Researcher: A phenylalanine on one of the target's strands sits in the site this antibody Fv covers. The target is a DUF4926 domain-containing protein from Spirochaetia.

Target sequence: MALQPGDEKTLNRPTFLHEGVFVIQGTLVRVVEVADGGDEVVVEYTDKEGFPHYIKGIRPEELK

Starting heavy and light sequences: VH: EVQLVESGGGLVQPGGSLRLSCAASGFTSDDYEMSWVRQAPGKGLEWVASIASNDGTTDYADSVKGRFTISADTSKNTAYLQMNSLRAEDTAVYYCARADQGPPDKLLWGQGTLVTVSS VL: DIQMTQSPSSLSASVGDRVTITCRASQDIRDELAWYQQKPGKAPKLLIYSADSLQSGVPSRFSGSGSGTDFTLTISSLQPEDFATYYCQQLKSNPRTFGQGTKVEIK

Predicted starting complex, target first:
């Protein structure tokens, strides 16, 4: 199924750093934008202090 | 303040087993990854295994697959590395590391525990 | 698996020197590379993440650059506390492999 804005998914890739914040394998994210060509999406997650973070360049196979 | 304390290292004969523990203390997040990184004497760092708290996903370096098992008890903020069928090349200082999802200062390393595999 | 190759394996330098260490990945890892500093008997310390982002509390004389397969750590003016071993690590995929390390020694 093609990803759409508003989809809620779980990260399925190794833990990584994004803008000084660790994003843990299995983090719940929400798709907020589908990039041109459909190969990549922007996802949002909210850290424990309540701040949203936007991660570009997430490929569909990195979500489950 | 959160700290990591490794334990369980020691001298063991080839073919033997050890279980390492990595206890986190202080404030902790429910969203974290625990990992083990080892360093043989005079050598570089080698990633060994990791476990994610959110979905329990584990992964291993090829050099330890089938012999080592990483696990976590999230209620105790502790990760374990069960090491079976130990070989001389497993001799190393074993560091645990913890990455918490949150503020940028959430990467913690323990001071390491020495495992020596020798006759 | 992604192999990480550091160059040089060791170097001798004087305080005040500009030091450059390179790391090459066997596959495209985009910017998913970290640099660590390790002193004898101590755990590694994160310096750089995402190839070029300076970790909080790390002096500005450290900088990182590169993307894809070729990465560089630069120390613009070496200080006495910078004599250590430096490692790169790729974070794109498991196993999250390290380079072999670069030992920076006093000339």
């Amino acid at each position: 199924m093609a990803l759409q804005p508003g989809d809620e998914k779980t990260l399925n890739r190794p833990t990584f750093l994004h803008e000084g914040v660790f994003v843990i394998q299995g983090t719940l994210v929400r798709v907020v934008e589908v990039a041109d060509g459909g190969d990549e999406v922007v996802v949002e997650y909210t850290d424990k202090e309540g701040f949203p973070h936007y991660i570009k360049g997430i490929r569909p196979e990195e979500l489950k | 303040e959160v700290q990591l304390v490794e334990s369980g290292g020691g001298l063991v004969q080839p073919g033997g087993s050890l279980r390492l523990s990595c206890a986190a203390s202080g404030f902790t997040s429910d969203d974290y990854e625990m990992s083990w990184v080892r360093q043989a004497p005079g050598k570089g760092l080698e990633w060994v295994a990791s476990i994610a708290s959110n979905d329990g996903t584990t992964d291993y370096a090829d050099s330890v697959k089938g012999r080592f098992t990483i696990s976590a008890d999230t209620s105790k903020n502790t990760a374990y590395l069960q090491m079976n069928s130990l070989r001389a090349e497993d001799t190393a200082v074993y560091y645990c590391a913890r990455a918490d999802q949150g503020p940028p200062d959430k990467l913690l390393w323990g001071q390491g525990t020495l495992v020596t595999v020798s006759s | 698996d992604i192999q990480m190759t550091q160059s040089p394996s060791s170097l001798s330098a004087s305080v005040g020197d500009r030091v450059t260490i390179t790391c090459r990945a066997s596959q495209d890892i985009r910017d998913e590379l970290a640099w660590y500093q390790q002193k004898p008997g101590k755990a590694p310390k994160l310096l750089i993440y995402s190839a070029d982002s300076l970790q909080s509390g790390v002096p500005s004389r450290f900088s990182g650059s590169g993307s894809g397969t070729d990465f560089t750590l630069t120390i613009s003016s070496l200080q006495p506390e910078d004599f250590a071993t430096y490692y790169c690590q790729q974070l794109k995929s498991n196993p999250r492999t390290f380079g072999q390390g670069t030992k920076v020694e006093i000339k």

How do they meet?

Modeller: That residue is target F22, which lies against heavy A99 and L107. The heavy chain also reaches target T15, I24 to T27 and K48, while the light chain covers target R13, P14, L17 and G20. Numbering is sequential along each chain. All structures and outcomes here are computed, and none is measured.

Researcher: What does heavy D31W do in CDR-H1?

Modeller: The aspartate only grazes target I24. With tryptophan the design scores about level with the start, which remains the running best. The ring rests against target K48, but that contact brings no evident gain.

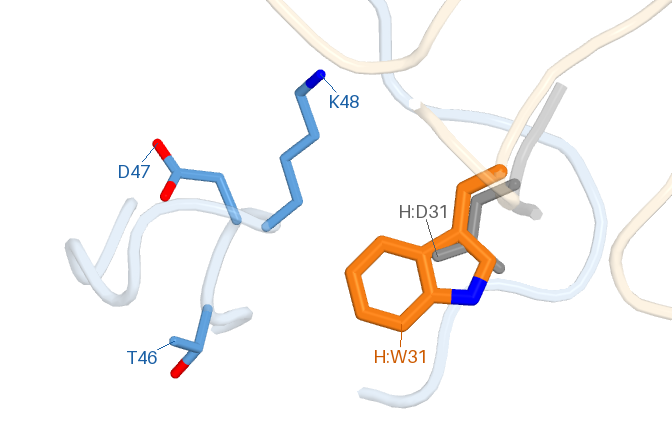
Heavy D31W, with the old side chain gray, the new one orange, and target T46, D47 and K48 blue. In every panel, a dashed line is a polar contact in that particular model; some don't hold up in repeat predictions, and the text doesn't count them.

Researcher: And heavy T57L, in CDR-H2?

Modeller: The threonine lies against target Q25. Computed binding is essentially unchanged, so threonine stays. Leucine keeps the contact, suggesting either shape fits, although heavy D55 loses its hydrogen bond to that glutamine.

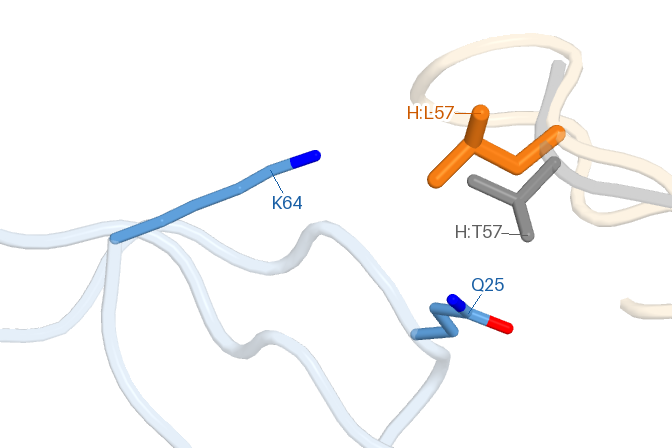
Heavy T57L beside target Q25 and K64.

Researcher: What about heavy D105N, in CDR-H3?

Modeller: The aspartate has no consistent partner on the target. The modelled interface improves, and this design becomes the running best. Asparagine hydrogen bonds to the backbone of target G20 and F22 and fits against V21 and F22. Nearby, heavy Q101 gains contact with target F22, and heavy P103 with target D47. A neutral hydrogen bond donor probably suits this stretch of exposed backbone and hydrophobic side chains better than a carboxylate, which is costly to take out of water.

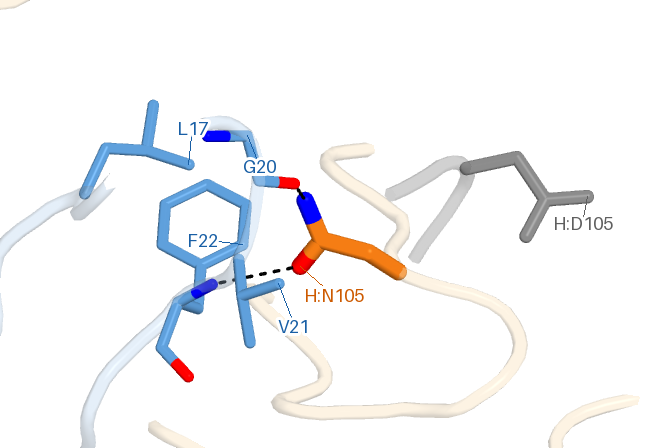
Heavy D105N with target L17, G20, V21 and F22.

Researcher: How does light S50Y fare, in CDR-L2?

Modeller: The serine just brushes target L17. This design scores below the running best and is set aside. Tyrosine makes only glancing contact with target L17 and H18, and light K92 ends up near the like-charged target R59. The ring may add bulk without finding a surface to settle on.

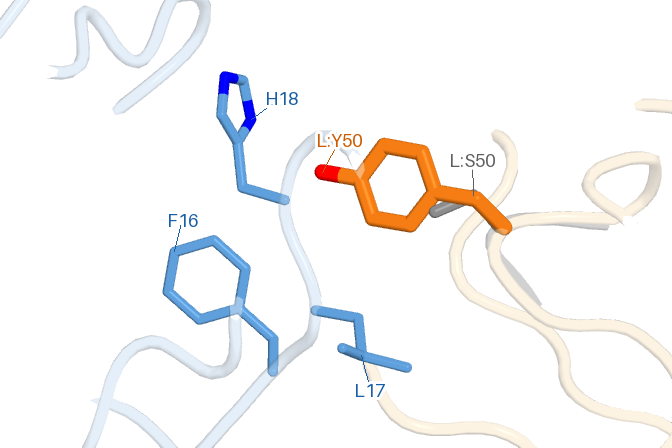
Light S50Y near target F16, L17 and H18.

Researcher: What happens with heavy S29D, in CDR-H1?

Modeller: In the running best, this serine hardly reaches target K48. Computed binding goes up, so the swap is carried forward with heavy D105N. Aspartate lies against the lysine and forms a salt bridge, the likely source of the gain. CDR-H3 also adjusts: heavy Q101 trades contacts with target I24 and T27 for a hydrogen bond between its backbone and that of target F22, while heavy N105 loses its own bond to that residue.

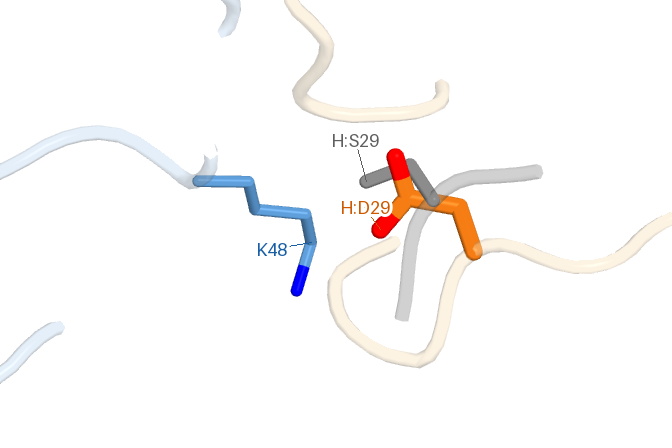
Heavy S29D beside target K48.

Researcher: What does heavy P103G do to CDR-H3?

Modeller: The proline nestles against target V21, D47 and E49. The modelled interface deteriorates sharply, and proline stays. Glycine merely skims target G20 and V21, and both heavy N105 and light Y49 lose their hydrogen bonds to target G20. The proline ring probably supplies both a contact surface and the stiffness that holds the loop in place.

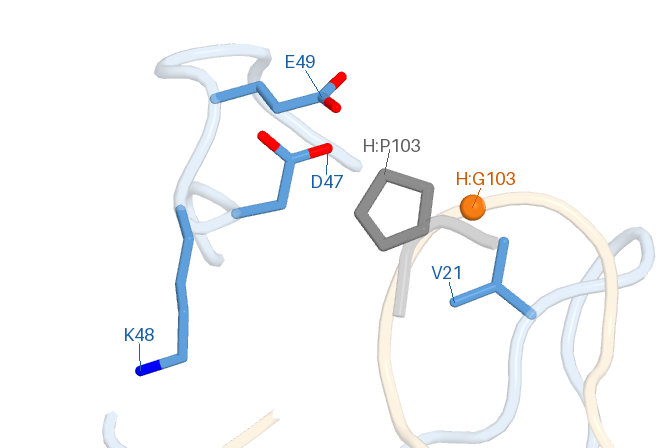
Heavy P103G with target V21, D47, K48 and E49.

Researcher: And light S50N?

Modeller: The serine now hydrogen bonds to the backbone of target L17. The swap is computed to be neutral and is not kept. Asparagine preserves that bond and leans on the leucine, while light Y49 loses its bond to target G20. One compact polar residue can apparently stand in for another here.

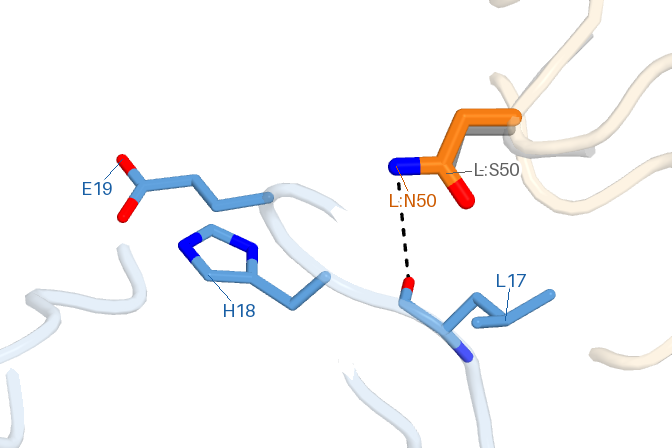
Light S50N near target L17, H18 and E19.

Researcher: What comes of heavy G102R, in CDR-H3?

Modeller: The glycine has only slight contact with target K48. Computed binding goes down, leaving the running best as it is. Arginine lies along target K48 and makes a salt bridge with target E49, but hydrogen bonds to the backbone of target G20 and F22 disappear. Fitting a side chain here may disturb the loop more than a salt bridge can repay.

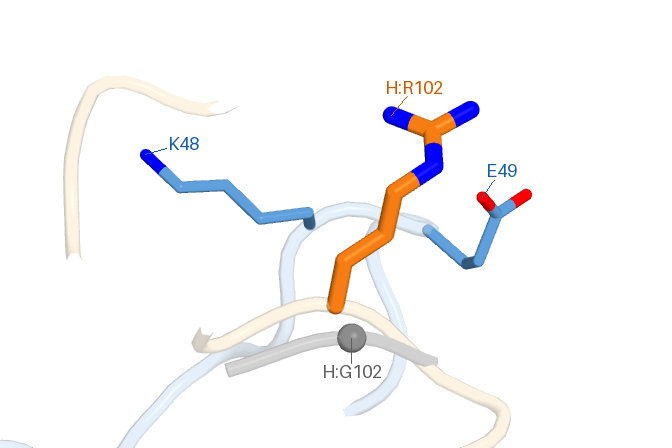
Heavy G102R with target K48 and E49.

Researcher: How about light S93M, in CDR-L3?

Modeller: The serine grazes target P14. The design scores about the same, so serine remains. Methionine also only grazes that proline, so its extra length seems to go unused.

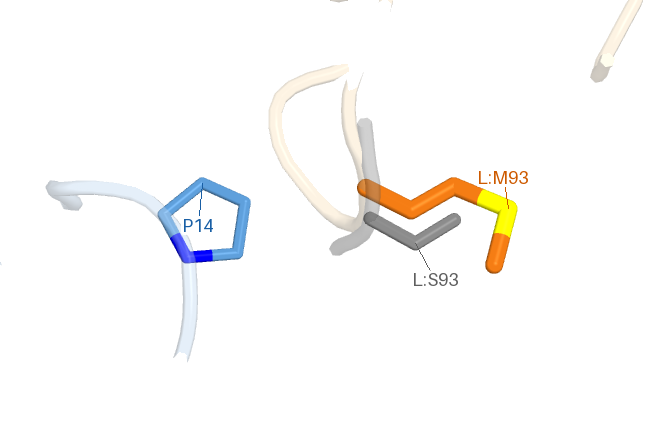
Light S93M beside target P14.

Researcher: What does heavy A99Q do?

Modeller: This alanine, at the start of CDR-H3, sits against target F22. The design scores far below the running best and is dropped. Its predicted placement is too uncertain for the new contacts to be described. Glutamine may be too large or too polar for the space beside the ring, but no reliable structure backs that inference.

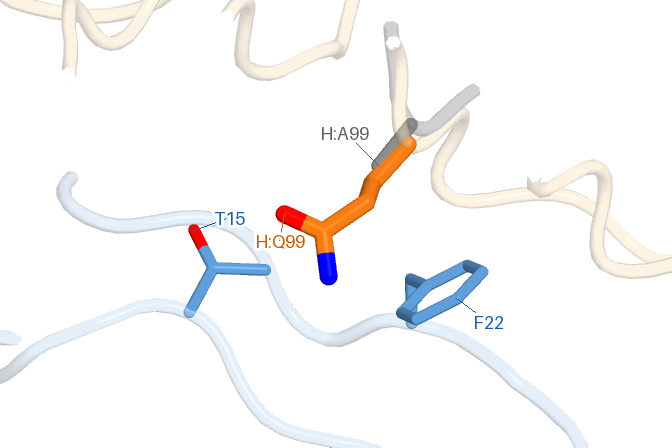
Heavy A99Q with target T15 and F22.

Researcher: And light R96Y, in CDR-L3?

Modeller: The arginine rests on target P14. The swap is computed to be unfavorable, so arginine stays. Tyrosine still meets the proline, but light L91 loses its hydrogen bond to target R13, and light R30 its bond to target G57. The cost may come from a shift in how the light chain sits.

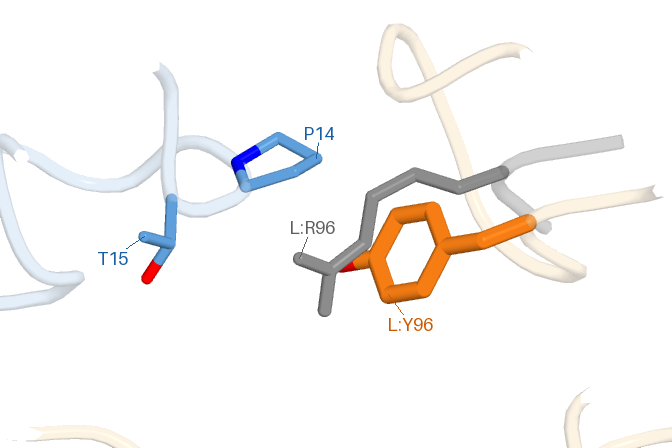
Light R96Y near target P14 and T15.

Researcher: What about light S50L?

Modeller: It replaces the serine bonded to the backbone of target L17. Computed binding goes down steeply, and the swap is discarded. Leucine touches target H18, but its side chain cannot hydrogen bond, and heavy P103 loses contact with target V21 and E49. Together with tyrosine and asparagine, this suggests that the position needs something both compact and polar.

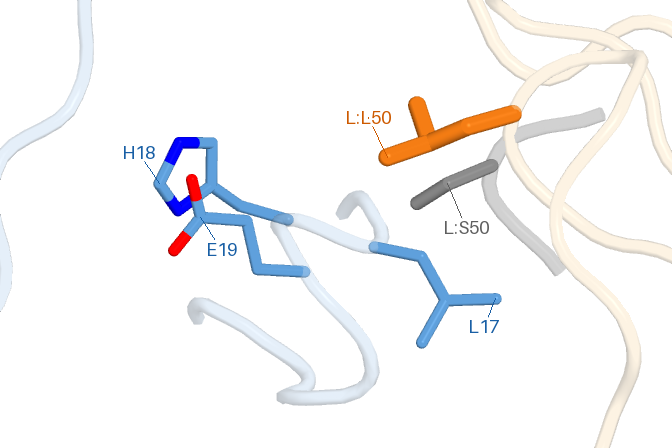
Light S50L with target L17, H18 and E19.

Researcher: How does heavy N105P turn out?

Modeller: The asparagine contacts target L17, G20 and F22 and hydrogen bonds to the G20 backbone. Proline is far inferior by the score and is not adopted. It touches all those residues and target V21 too, yet neither it nor light Y49 bonds to target G20. Proline has no hydrogen to donate and restricts the backbone, and its added contact seems unable to make up for that.

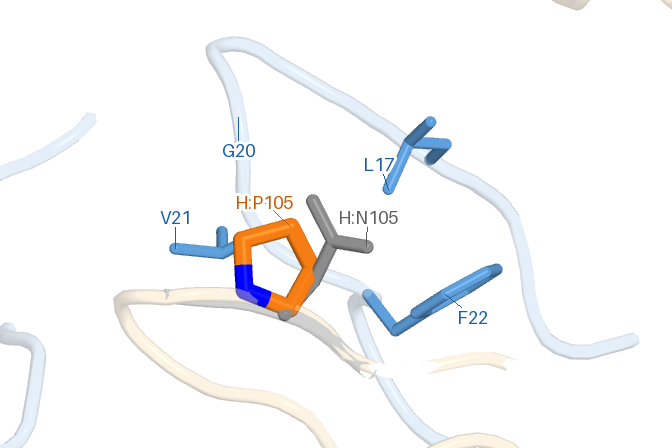
Heavy N105P among target L17, G20, V21 and F22.

Researcher: And light L91M, in CDR-L3?

Modeller: The leucine hydrogen bonds to target R13 through its own backbone. Computed binding holds steady, and leucine is retained. Methionine makes the same bond, which plausibly explains why this side chain exchange matters little.

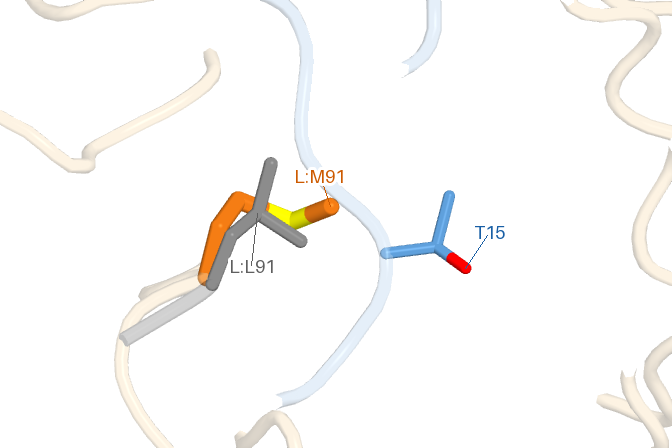
Light L91M near target T15.

Researcher: What does heavy G102D do?

Modeller: This is again the glycine that brushes target K48. The swap is computed to be strongly unfavorable, so glycine stays. Aspartate lands near the negative charge of target E49, heavy P103 loses contact with target V21 and D47, and heavy Q101 loses its backbone bond to target F22. Since arginine also scores lower here, the loop probably depends on glycine's small size or backbone freedom, with repulsion adding to the cost of aspartate.

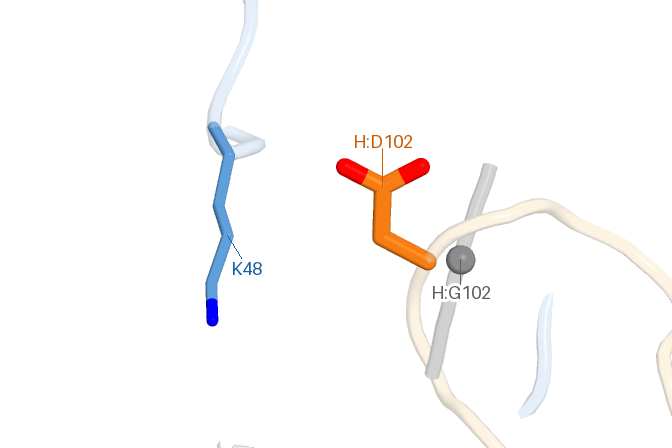
Heavy G102D beside target K48.

Researcher: What happens with light E32Y, in CDR-L1?

Modeller: The glutamate forms a salt bridge with target R13. This design scores above the running best and takes its place. Tyrosine lies against both target R13 and F16, light R30 is no longer close to the positive charge of target R13, and heavy E33 gains contact with target I24. An aromatic ring offers a broad face to arginine and phenylalanine alike, and that, perhaps with reduced repulsion, appears to outweigh the lost salt bridge.

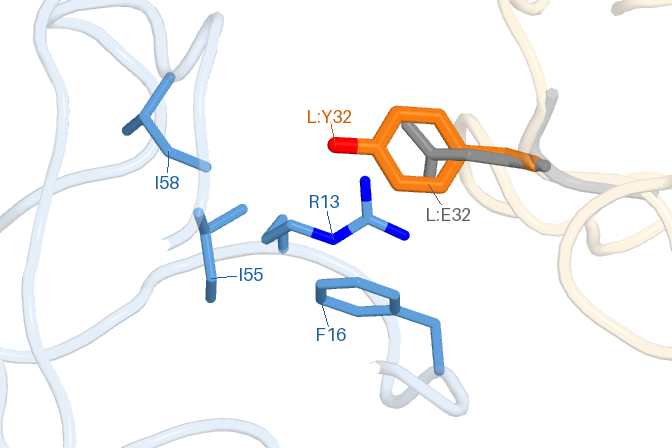
Light E32Y with target R13, F16, I55 and I58.

Researcher: How does heavy Q101N fare, in CDR-H3?

Modeller: The glutamine lies against target V21, and its backbone pairs with that of target F22. The modelled interface deteriorates greatly, and glutamine is kept. Asparagine instead hydrogen bonds to target Y45 and touches K48, while heavy P103 loses target V21 and D47, and heavy N105 loses target L17. Shortening the side chain by one carbon seems enough to change how the loop sits.

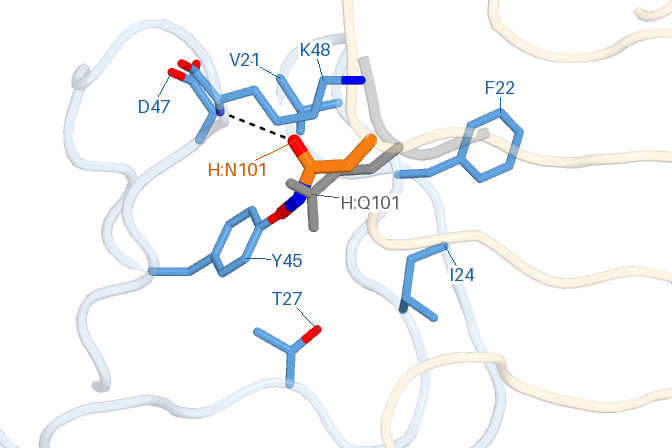
Heavy Q101N among target V21, F22, Y45, D47 and K48.

Researcher: And heavy N105S?

Modeller: The asparagine still touches target L17, G20 and F22 and bonds to the G20 backbone. Serine scores about level with it, so the running best stands. It fits against target V21 and F22 and hydrogen bonds to the F22 backbone instead. Unlike aspartate or proline, both side chains can donate a hydrogen bond, which is probably what matters here.

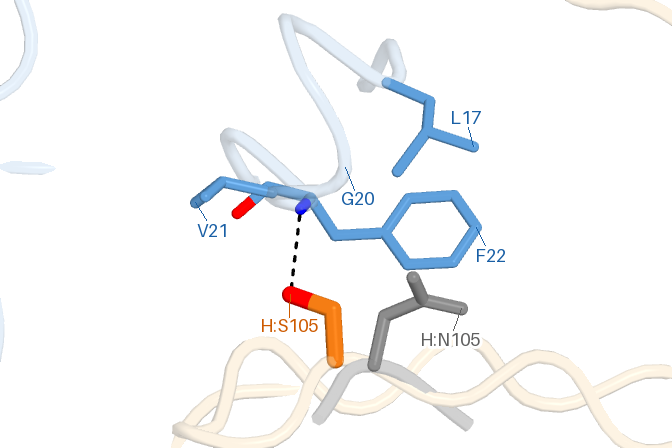
Heavy N105S with target L17, G20, V21 and F22.

Researcher: Which design is best overall?

Modeller: Heavy S29D + heavy D105N + light E32Y. It scores far above the start, and its interface is predicted with confidence.

Final heavy and light sequences: VH: EVQLVESGGGLVQPGGSLRLSCAASGFTDDDYEMSWVRQAPGKGLEWVASIASNDGTTDYADSVKGRFTISADTSKNTAYLQMNSLRAEDTAVYYCARADQGPPNKLLWGQGTLVTVSS VL: DIQMTQSPSSLSASVGDRVTITCRASQDIRDYLAWYQQKPGKAPKLLIYSADSLQSGVPSRFSGSGSGTDFTLTISSLQPEDFATYYCQQLKSNPRTFGQGTKVEIK

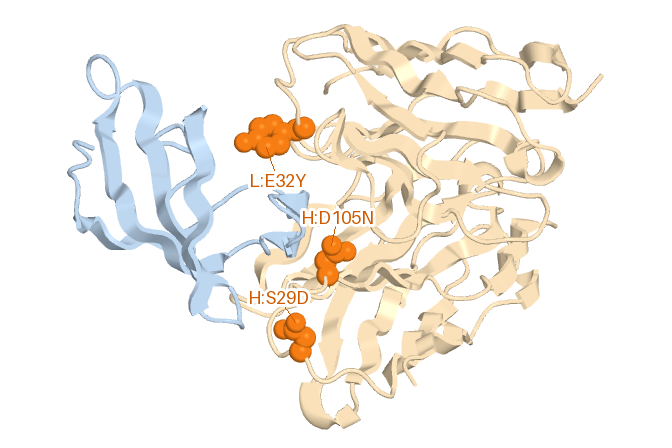
The whole final complex, with the target pale blue, the binder pale orange, and the side chains of heavy D29, heavy N105 and light Y32 as orange spheres.

Researcher: What does this target want from a binder?

Modeller: The predictions favor a CDR-H3 fitted closely to target G20, V21 and F22. On the heavy chain, that means a small alanine at 99, glutamine at 101, glycine at 102, proline at 103, and a compact neutral hydrogen bond donor, asparagine or serine, at 105. Around that core they favor aspartate at heavy 29 for target K48, tyrosine at light 32 for target R13 and F16, a small polar residue at light 50 for the backbone of target L17, and arginine over tyrosine at light 96. Heavy 31 and 57 and light 91 and 93 tolerate the swaps tried, without gain. The predictions weigh against bulky or greasy residues at light 50, glutamine at heavy 99, either charge at heavy 102, and aspartate or proline at heavy 105, as well as against shortening heavy Q101 or removing the ring of heavy P103.